The target is a GRAM domain-containing protein from Actinomycetes.

Target sequence: MKQPKTQLGAGETLLERWGANRTQSDQRAVGGHLYLTDQRLLFEPHRFDASLSGRGASVLLHDITDVVRVPRDLKHFFGGGLRARLGVVTARGTHLFVVNDLAGKARRILEERDRSRSSG

Starting minibinder sequence: SENDEVTVEELDPYLSDEKLQEVLKIAEKQGKTKAVKAFKKAKAAGADKKELIRTMLKYLNGNPQ

The predicted pose of the binder on its target:
């Protein structure tokens, strides 16, 4: 499995790598990869999008309140609204991603969050 | 999923001529060169609004890479 460019922490294990578009604003979605580790979700923009001020994101599994399906928002399609989005809910806000197999990925993230809490 | 694609008919009510120009500006700012070129070519050829939307969806379909 291809590794993220971001250095993983000591003992952090990479579990999944998904193609994703992350909503950065109502008018901007950034293409990249969403990595699931045993500690966090990590979004890395593609090199091209990073050169156009595309931003990464890191969300600890511990901080995830819920993972939900957010319906399409056709008024803001450049922000990712052409597709239903994976909503990763935290106390600081919701991260929105367009991914394939949204329901399966949502379930997988919640399973890893729950595993991290049980091991804890 | 593959069955979650948007249609021209669904988008048409949200895309006035003014909004289409705004979308083109955003696509240009984001470096979507193929989409911008295809849109400008279609417009120069006299494409109507729905054909312009169809052209944009061909290049700006929202799918993850």
């Amino acid at each position: 499995m291809k590794q993220p460019k971001t250095q993983l922490g000591a003992g952090e294990t990479l579990l999944e790598r998904w193609g994703a578009n992350r909503t950065q604003s109502d008018q901007r979605a950034v293409g990249g990869h969403l990595y699931l580790t045993d500690q966090r979700l990590l979004f890395e923009p593609h090199r091209f999008d990073a050169s156009l001020s595309g931003r990464g994101a890191s969300v600890l599994l511990h901080d995830i309140t819920d993972v939900v399906r957010v319906p399409r928002d056709l008024k803001h399609f450049f922000g990712g609204g052409l597709r239903a989005r994976l909503g990763v809910v935290t106390a600081r806000g919701t991260h929105l991603f367009v991914v394939n197999d949204l329901a399966g990925k949502a379930r997988r993230i919640l399973e890893e969050r729950d595993r991290s809490r049980s091991s804890g | 999923s593959e069955n979650d694609e948007v249609t021209v008919e669904e988008l048409d009510p949200y895309l006035s001529d003014e909004k289409l120009q705004e979308v083109l500006k955003i696509a240009e700012k984001q470096g979507k060169t193929k989409a911008v070129k295809a849109f400008k070519k279609a417009k120069a050829a006299g494409a109507d609004k729905k054909e312009l939307i169809r052209t944009m969806l061909k290049y700006l379909n929202g799918n993850p890479q």

All structures and binding changes here are computational predictions, not measurements.

With K19R and V23L in the binder, predicted binding is weaker than for the starting design. Both sit in helix 2, where Lys19 makes no lasting target contact and Val23 rests against the target's Phe77 and Phe78. The mutant cannot be placed reliably on the target, so contacts do not explain the loss.

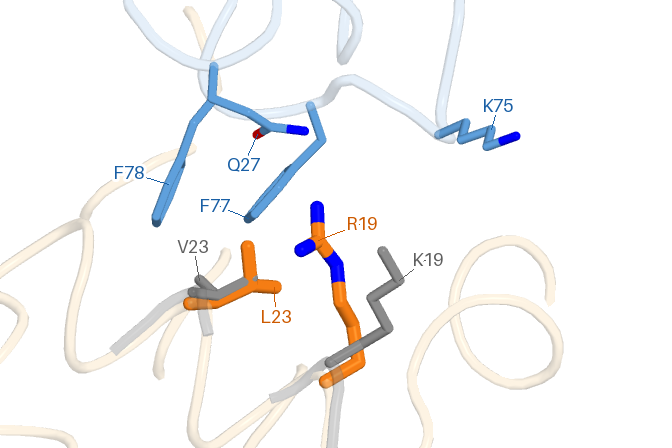
V23L and K19R near target Phe77 and Phe78, with old side chains gray, new ones orange and target residues blue. Only one of the repeated predictions is pictured each time, with dashes for its possible hydrogen bonds; the discussion ignores those that don't recur across predictions.

E10W and Y14Q in helix 1: likely a much poorer binder than the starting design. Glu10 forms a salt bridge with target Arg72, and Tyr14 lies against target Leu74 and Lys75. The mutant's position is uncertain, but losing the charge pair, the aromatic surface or both could account for the drop.

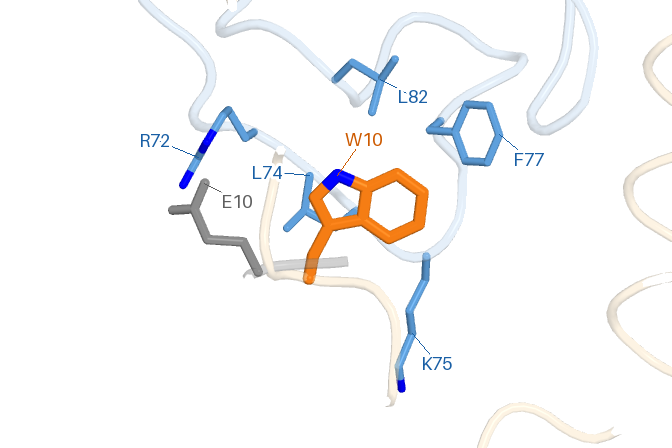
E10W, overlaid on the earlier design's pose, near target Arg72, Leu74 and Lys75.

Against the starting design, the I26M and Q30N mutant loses on predicted affinity. In helix 2, Ile26 contacts target Phe78, while Gln30 hydrogen-bonds to the backbone of target Gln27 and leans on neighboring Arg28. No dependable complex emerges; asparagine may fall short of that backbone, or flexible methionine may fit the ring less well.

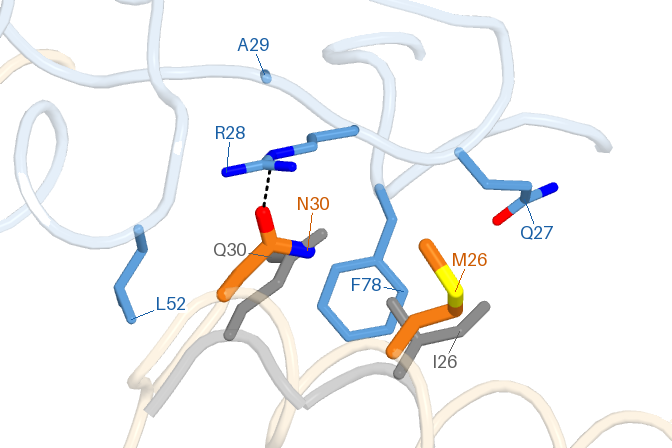
Q30N and I26M near target Gln27, Arg28 and Phe78.

Flagging S1Q with I26F: probably far looser than the starting design. Binder Ser1 only grazes target Arg83, so suspicion falls on position 26, where a bulky ring could crowd target Phe78. Neither substitution is tested alone, and the mutant's binding mode is unresolved.

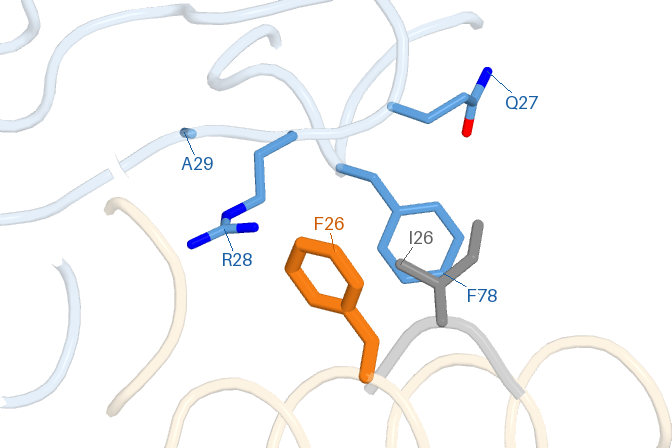
I26F beside target Gln27 and Phe78.

With L15Y and N61F in the binder's loops, predicted binding is much stronger than for the starting design. Tyr15 keeps leucine's contact with target Phe77 and adds hydrogen bonds to the backbone of Leu74 and Phe77. Phe61 settles against target Leu82 and Arg83, where asparagine merely brushed Leu82. Either the new hydroxyl or the added nonpolar surface could help, and both substitutions carry forward.

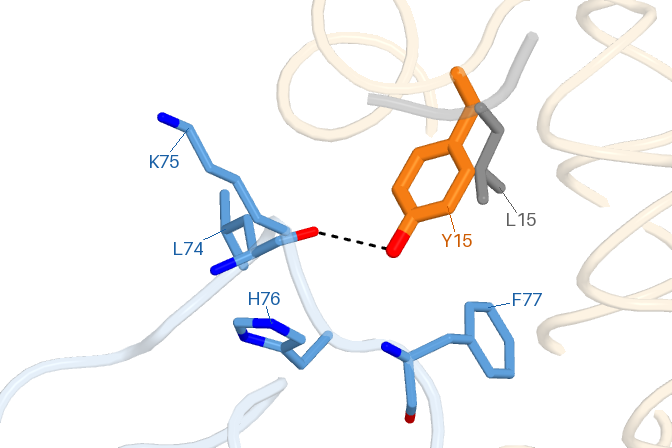
L15Y beside the target loop from Leu74 to Phe77.

L57V and Q65L: likely a much poorer binder than the best design so far. Leu57 in helix 4 now touches target Phe77, and the binder's terminal Gln65 only skims target Gly19 and His46. Shorter valine may lose the ring, though the mutant yields no trustworthy complex to confirm it.

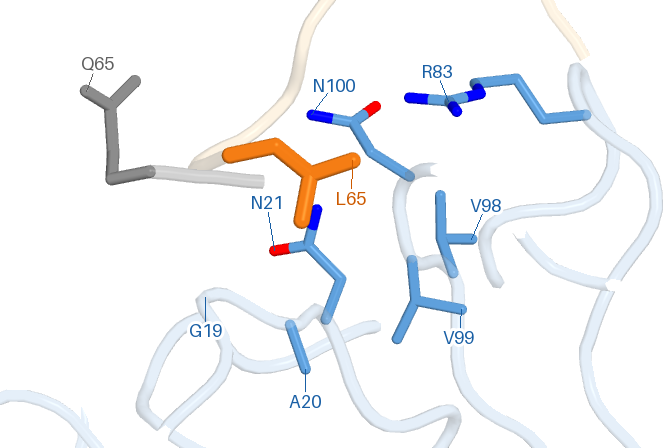
Q65L near target Gly19, Ala20 and Asn21.

Against the best design so far, the D4E and Y14L mutant loses heavily on predicted affinity. Binder loop residue 4 makes only glancing contact before and after. Leu14 still meets target Leu74 but not Lys75, and binder Ala27 and Leu57 lose target Phe78 and Phe77, respectively. Tyrosine's broad ring may help seat the wider interface.

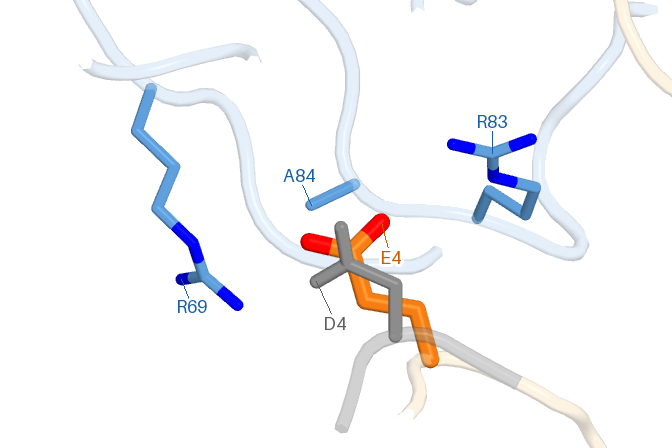
D4E near target Arg69, Arg83 and Ala84.

Flagging V23W with M56G: probably far looser than the best design so far. Val23 and helix 4's Met56 both meet target Phe77, and Val23 also meets Phe78. The bound arrangement is unclear, but tryptophan could overfill this space, while glycine removes a nonpolar side chain and tends to destabilize helices.

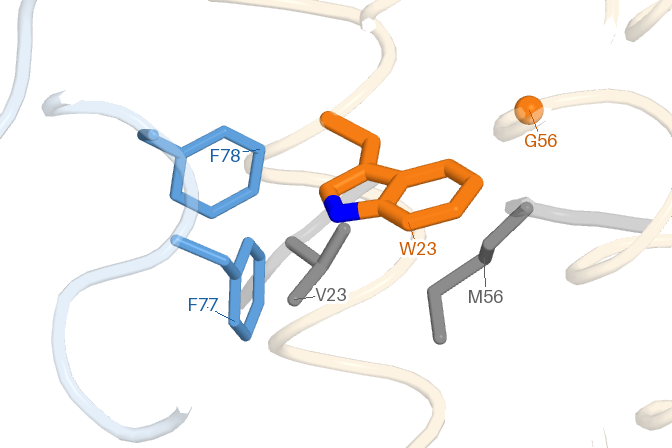
V23W and M56G around target Phe77 and Phe78.

With L11Y and L60A in place, modelled binding is much weaker than for the best design so far. Leu11 in helix 1 contacts target Leu74, whereas Tyr11 finds no stable partner. Loop residue Leu60 covers target Phe77 and Phe78, which Ala60 hardly reaches. The binder also docks differently, so these losses could be cause or consequence.

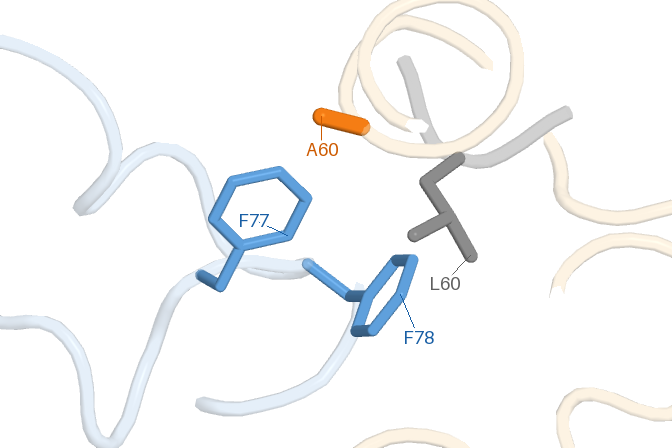
L60A near target Phe77 and Phe78, with the old binder overlaid on the new pose.

L60S and F61G: likely a better binder than the best design so far. Ser60 keeps target Phe77 but gives up Phe78, which binder Lys32 picks up. Gly61 trades contact with target Leu82 and Arg83 for a backbone hydrogen bond to target Asn21. Binder Leu11 regains target Leu82, and binder Tyr15 adds a hydrogen bond to the target's Lys75 backbone. A more flexible loop may let the binder settle better. Both substitutions carry forward.

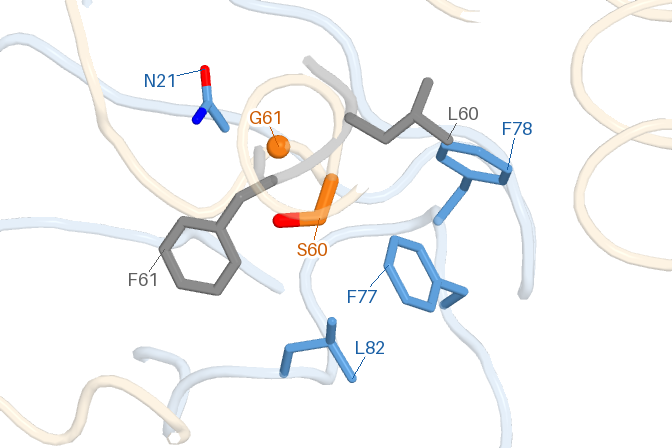
L60S and F61G near target Asn21, Phe77, Phe78 and Leu82, with the old binder overlaid on the new pose.

Against the best design so far, the I53M and Y59W mutant loses by a wide margin on computed affinity. In helix 4, Ile53 brushes target Phe77 and Tyr59 brushes Phe78; neither replacement holds a contact. Despite gains elsewhere, binder Leu11, Val23 and Ile26 lose target Leu82, Phe77 and Phe78, respectively. The original residues may matter by positioning the helices.

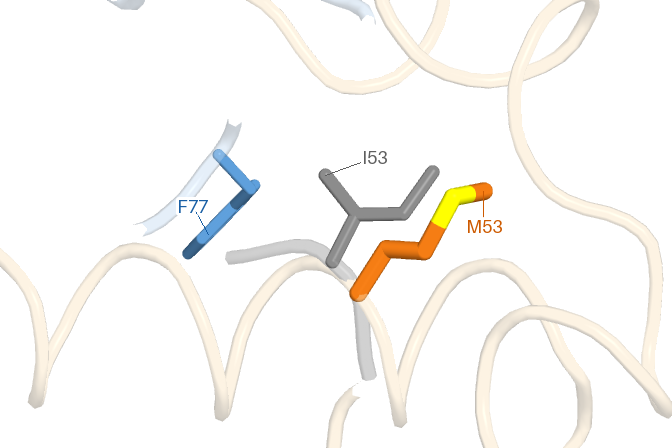
I53M near target Phe77.

Flagging S1D with Y15L: probably much looser than the best design so far. Binder Ser1 has no regular partner, whereas Tyr15 hydrogen-bonds to the target backbone at Leu74, Lys75 and Phe77. Leucine's side chain cannot make such bonds, a plausible cause, although the mutant's placement is uncertain.

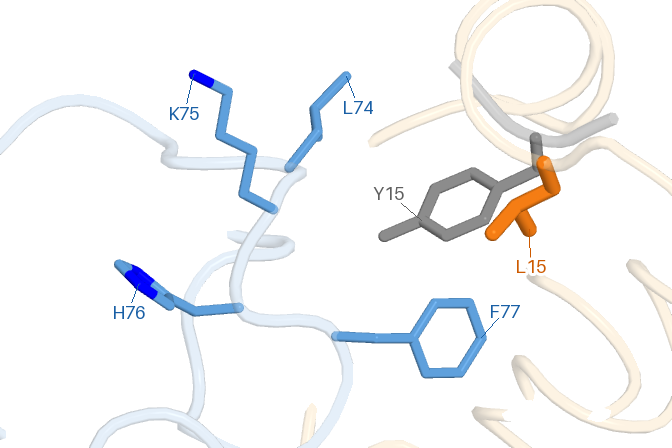
Y15L beside target Leu74, Lys75, His76 and Phe77.

With L11F and P64I in place, expected binding is far weaker than for the best design so far. Phe11 retains leucine's contacts with target Leu74 and Leu82. In the binder's tail, Ile64 keeps target Gly19, Val98 and Val99 but loses Ala20. Binder Tyr15 also loses its hydrogen bonds to target Leu74 and Phe77, suggesting that extra bulk or a less rigid tail shifts the fit.

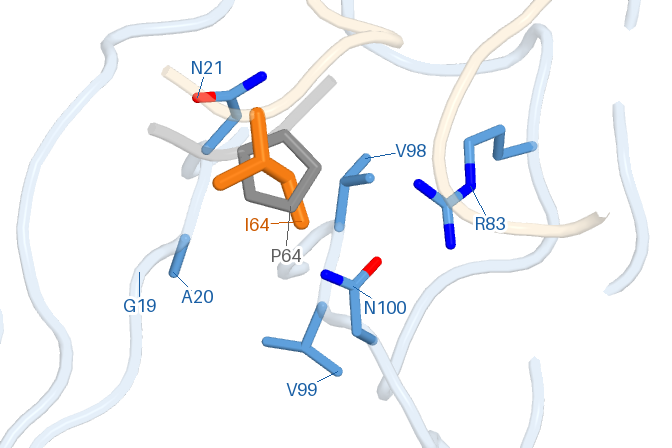
P64I near target Gly19, Ala20, Val98 and Val99.

Y14K and P64Q: likely a poorer binder than the best design so far. Lys14 keeps target Leu74 but loses Lys75, and polar Gln64 leaves the largely nonpolar patch that proline occupied. Binder Tyr15 also loses its hydrogen bond to target Phe77. Either substitution could be responsible.

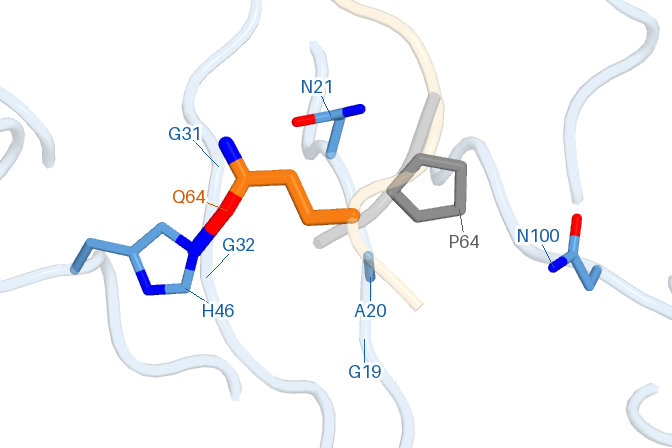
P64Q near target Gly19, Ala20 and Asn21.

Against the best design so far, the D4G and E5A mutant roughly ties on predicted affinity. Gly4 gives up aspartate's salt bridge to target Arg69 and its close contact with Ala84, while binder residue 5 only skims target Arg72 and Arg83 either way. These acidic loop residues seem to contribute little overall. The substitutions are not kept.

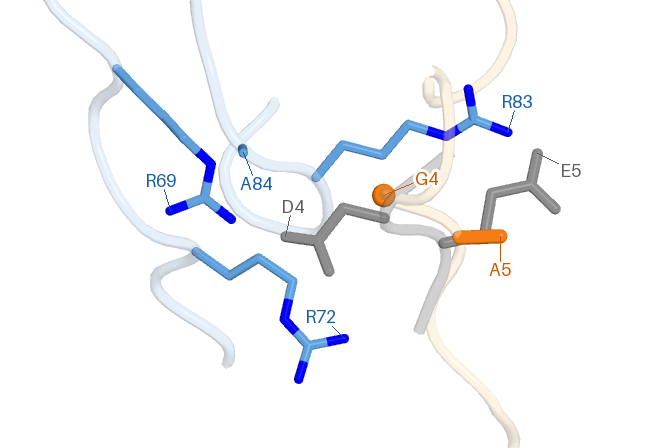
D4G and E5A near target Arg69, Arg72, Arg83 and Ala84.

Flagging V23L with T55V: probably tighter than the best design so far. Leu23 meets target Phe77 and Phe78 as valine did, perhaps filling the space better. Residue 55 in helix 4 has no persistent target contact in either form. Binder Met56 gains target Phe78, binder Tyr15 gains packing against target Leu74 but loses its hydrogen bond to Phe77, and binder Gly62 switches its backbone bond from target Arg83 to Asn21. Since V23L fared worse alongside K19R, the accompanying changes appear to matter. V23L and T55V both carry forward.

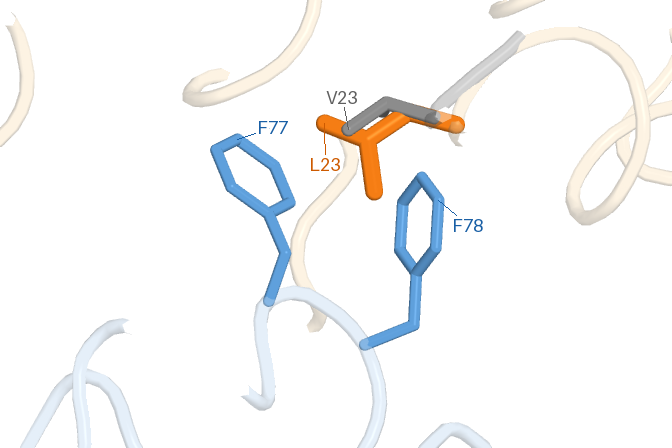
V23L beside target Phe77 and Phe78.

With K32L and M56L in place, predicted binding is weaker than for the best design so far. Binder loop residue 32 still touches target Phe78, but Leu56 reaches only Phe77, where methionine spanned both rings. Despite new contacts elsewhere, binder Asn63 loses its hydrogen bond to target Arg83. Methionine's longer, unbranched chain may suit this spot better.

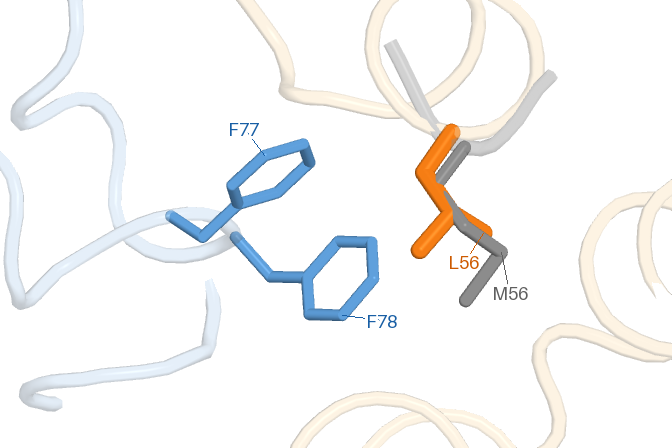
M56L beside target Phe77 and Phe78.

The best design overall carries L15Y, V23L, T55V, L60S and N61G. It is predicted to bind far better than the start, with a confidently modelled interface.

Final sequence: SENDEVTVEELDPYYSDEKLQELLKIAEKQGKTKAVKAFKKAKAAGADKKELIRVMLKYSGGNPQ

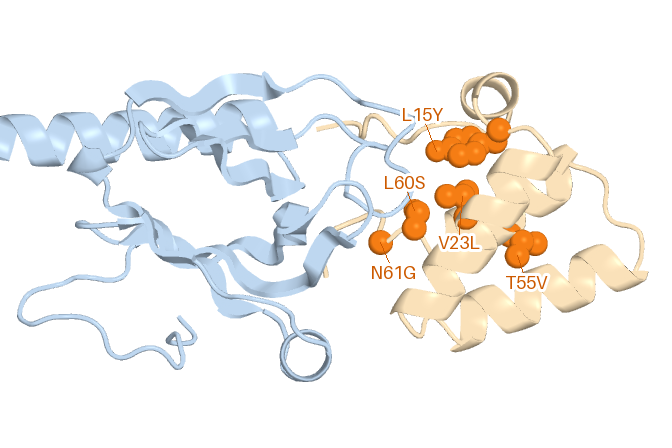
The final complex, with the target pale blue, the binder pale orange and side chains that differ from the start as orange spheres.

The predictions favor a binder that surrounds the target's Phe77 and Phe78 with mostly nonpolar side chains of moderate size: Leu23, Ile26, Ala27 and Met56, edged by Lys32 and Ser60. They favor tyrosine at binder position 15 for both packing and hydrogen bonds to the target backbone, Val6, Leu11 and Tyr14 over target Leu74, Glu10 opposite target Arg72, and Gln30 within reach of the target's Gln27 backbone. In the binder's tail, they favor Ser60 paired with Gly61, hydrogen bonds to target Asn21 and Arg83, and Pro64 against target Gly19, Ala20, Val98 and Val99. The binder's acidic residues at 4 and 5 appear dispensable.

The predictions disfavor aromatic residues at binder positions 10, 11, 23 and 26, shorter side chains at 56, and replacing Tyr14, Tyr15, Pro64 or the Ile53 and Tyr59 pair. Every mutant carries two substitutions, so each preference at a single position remains an inference.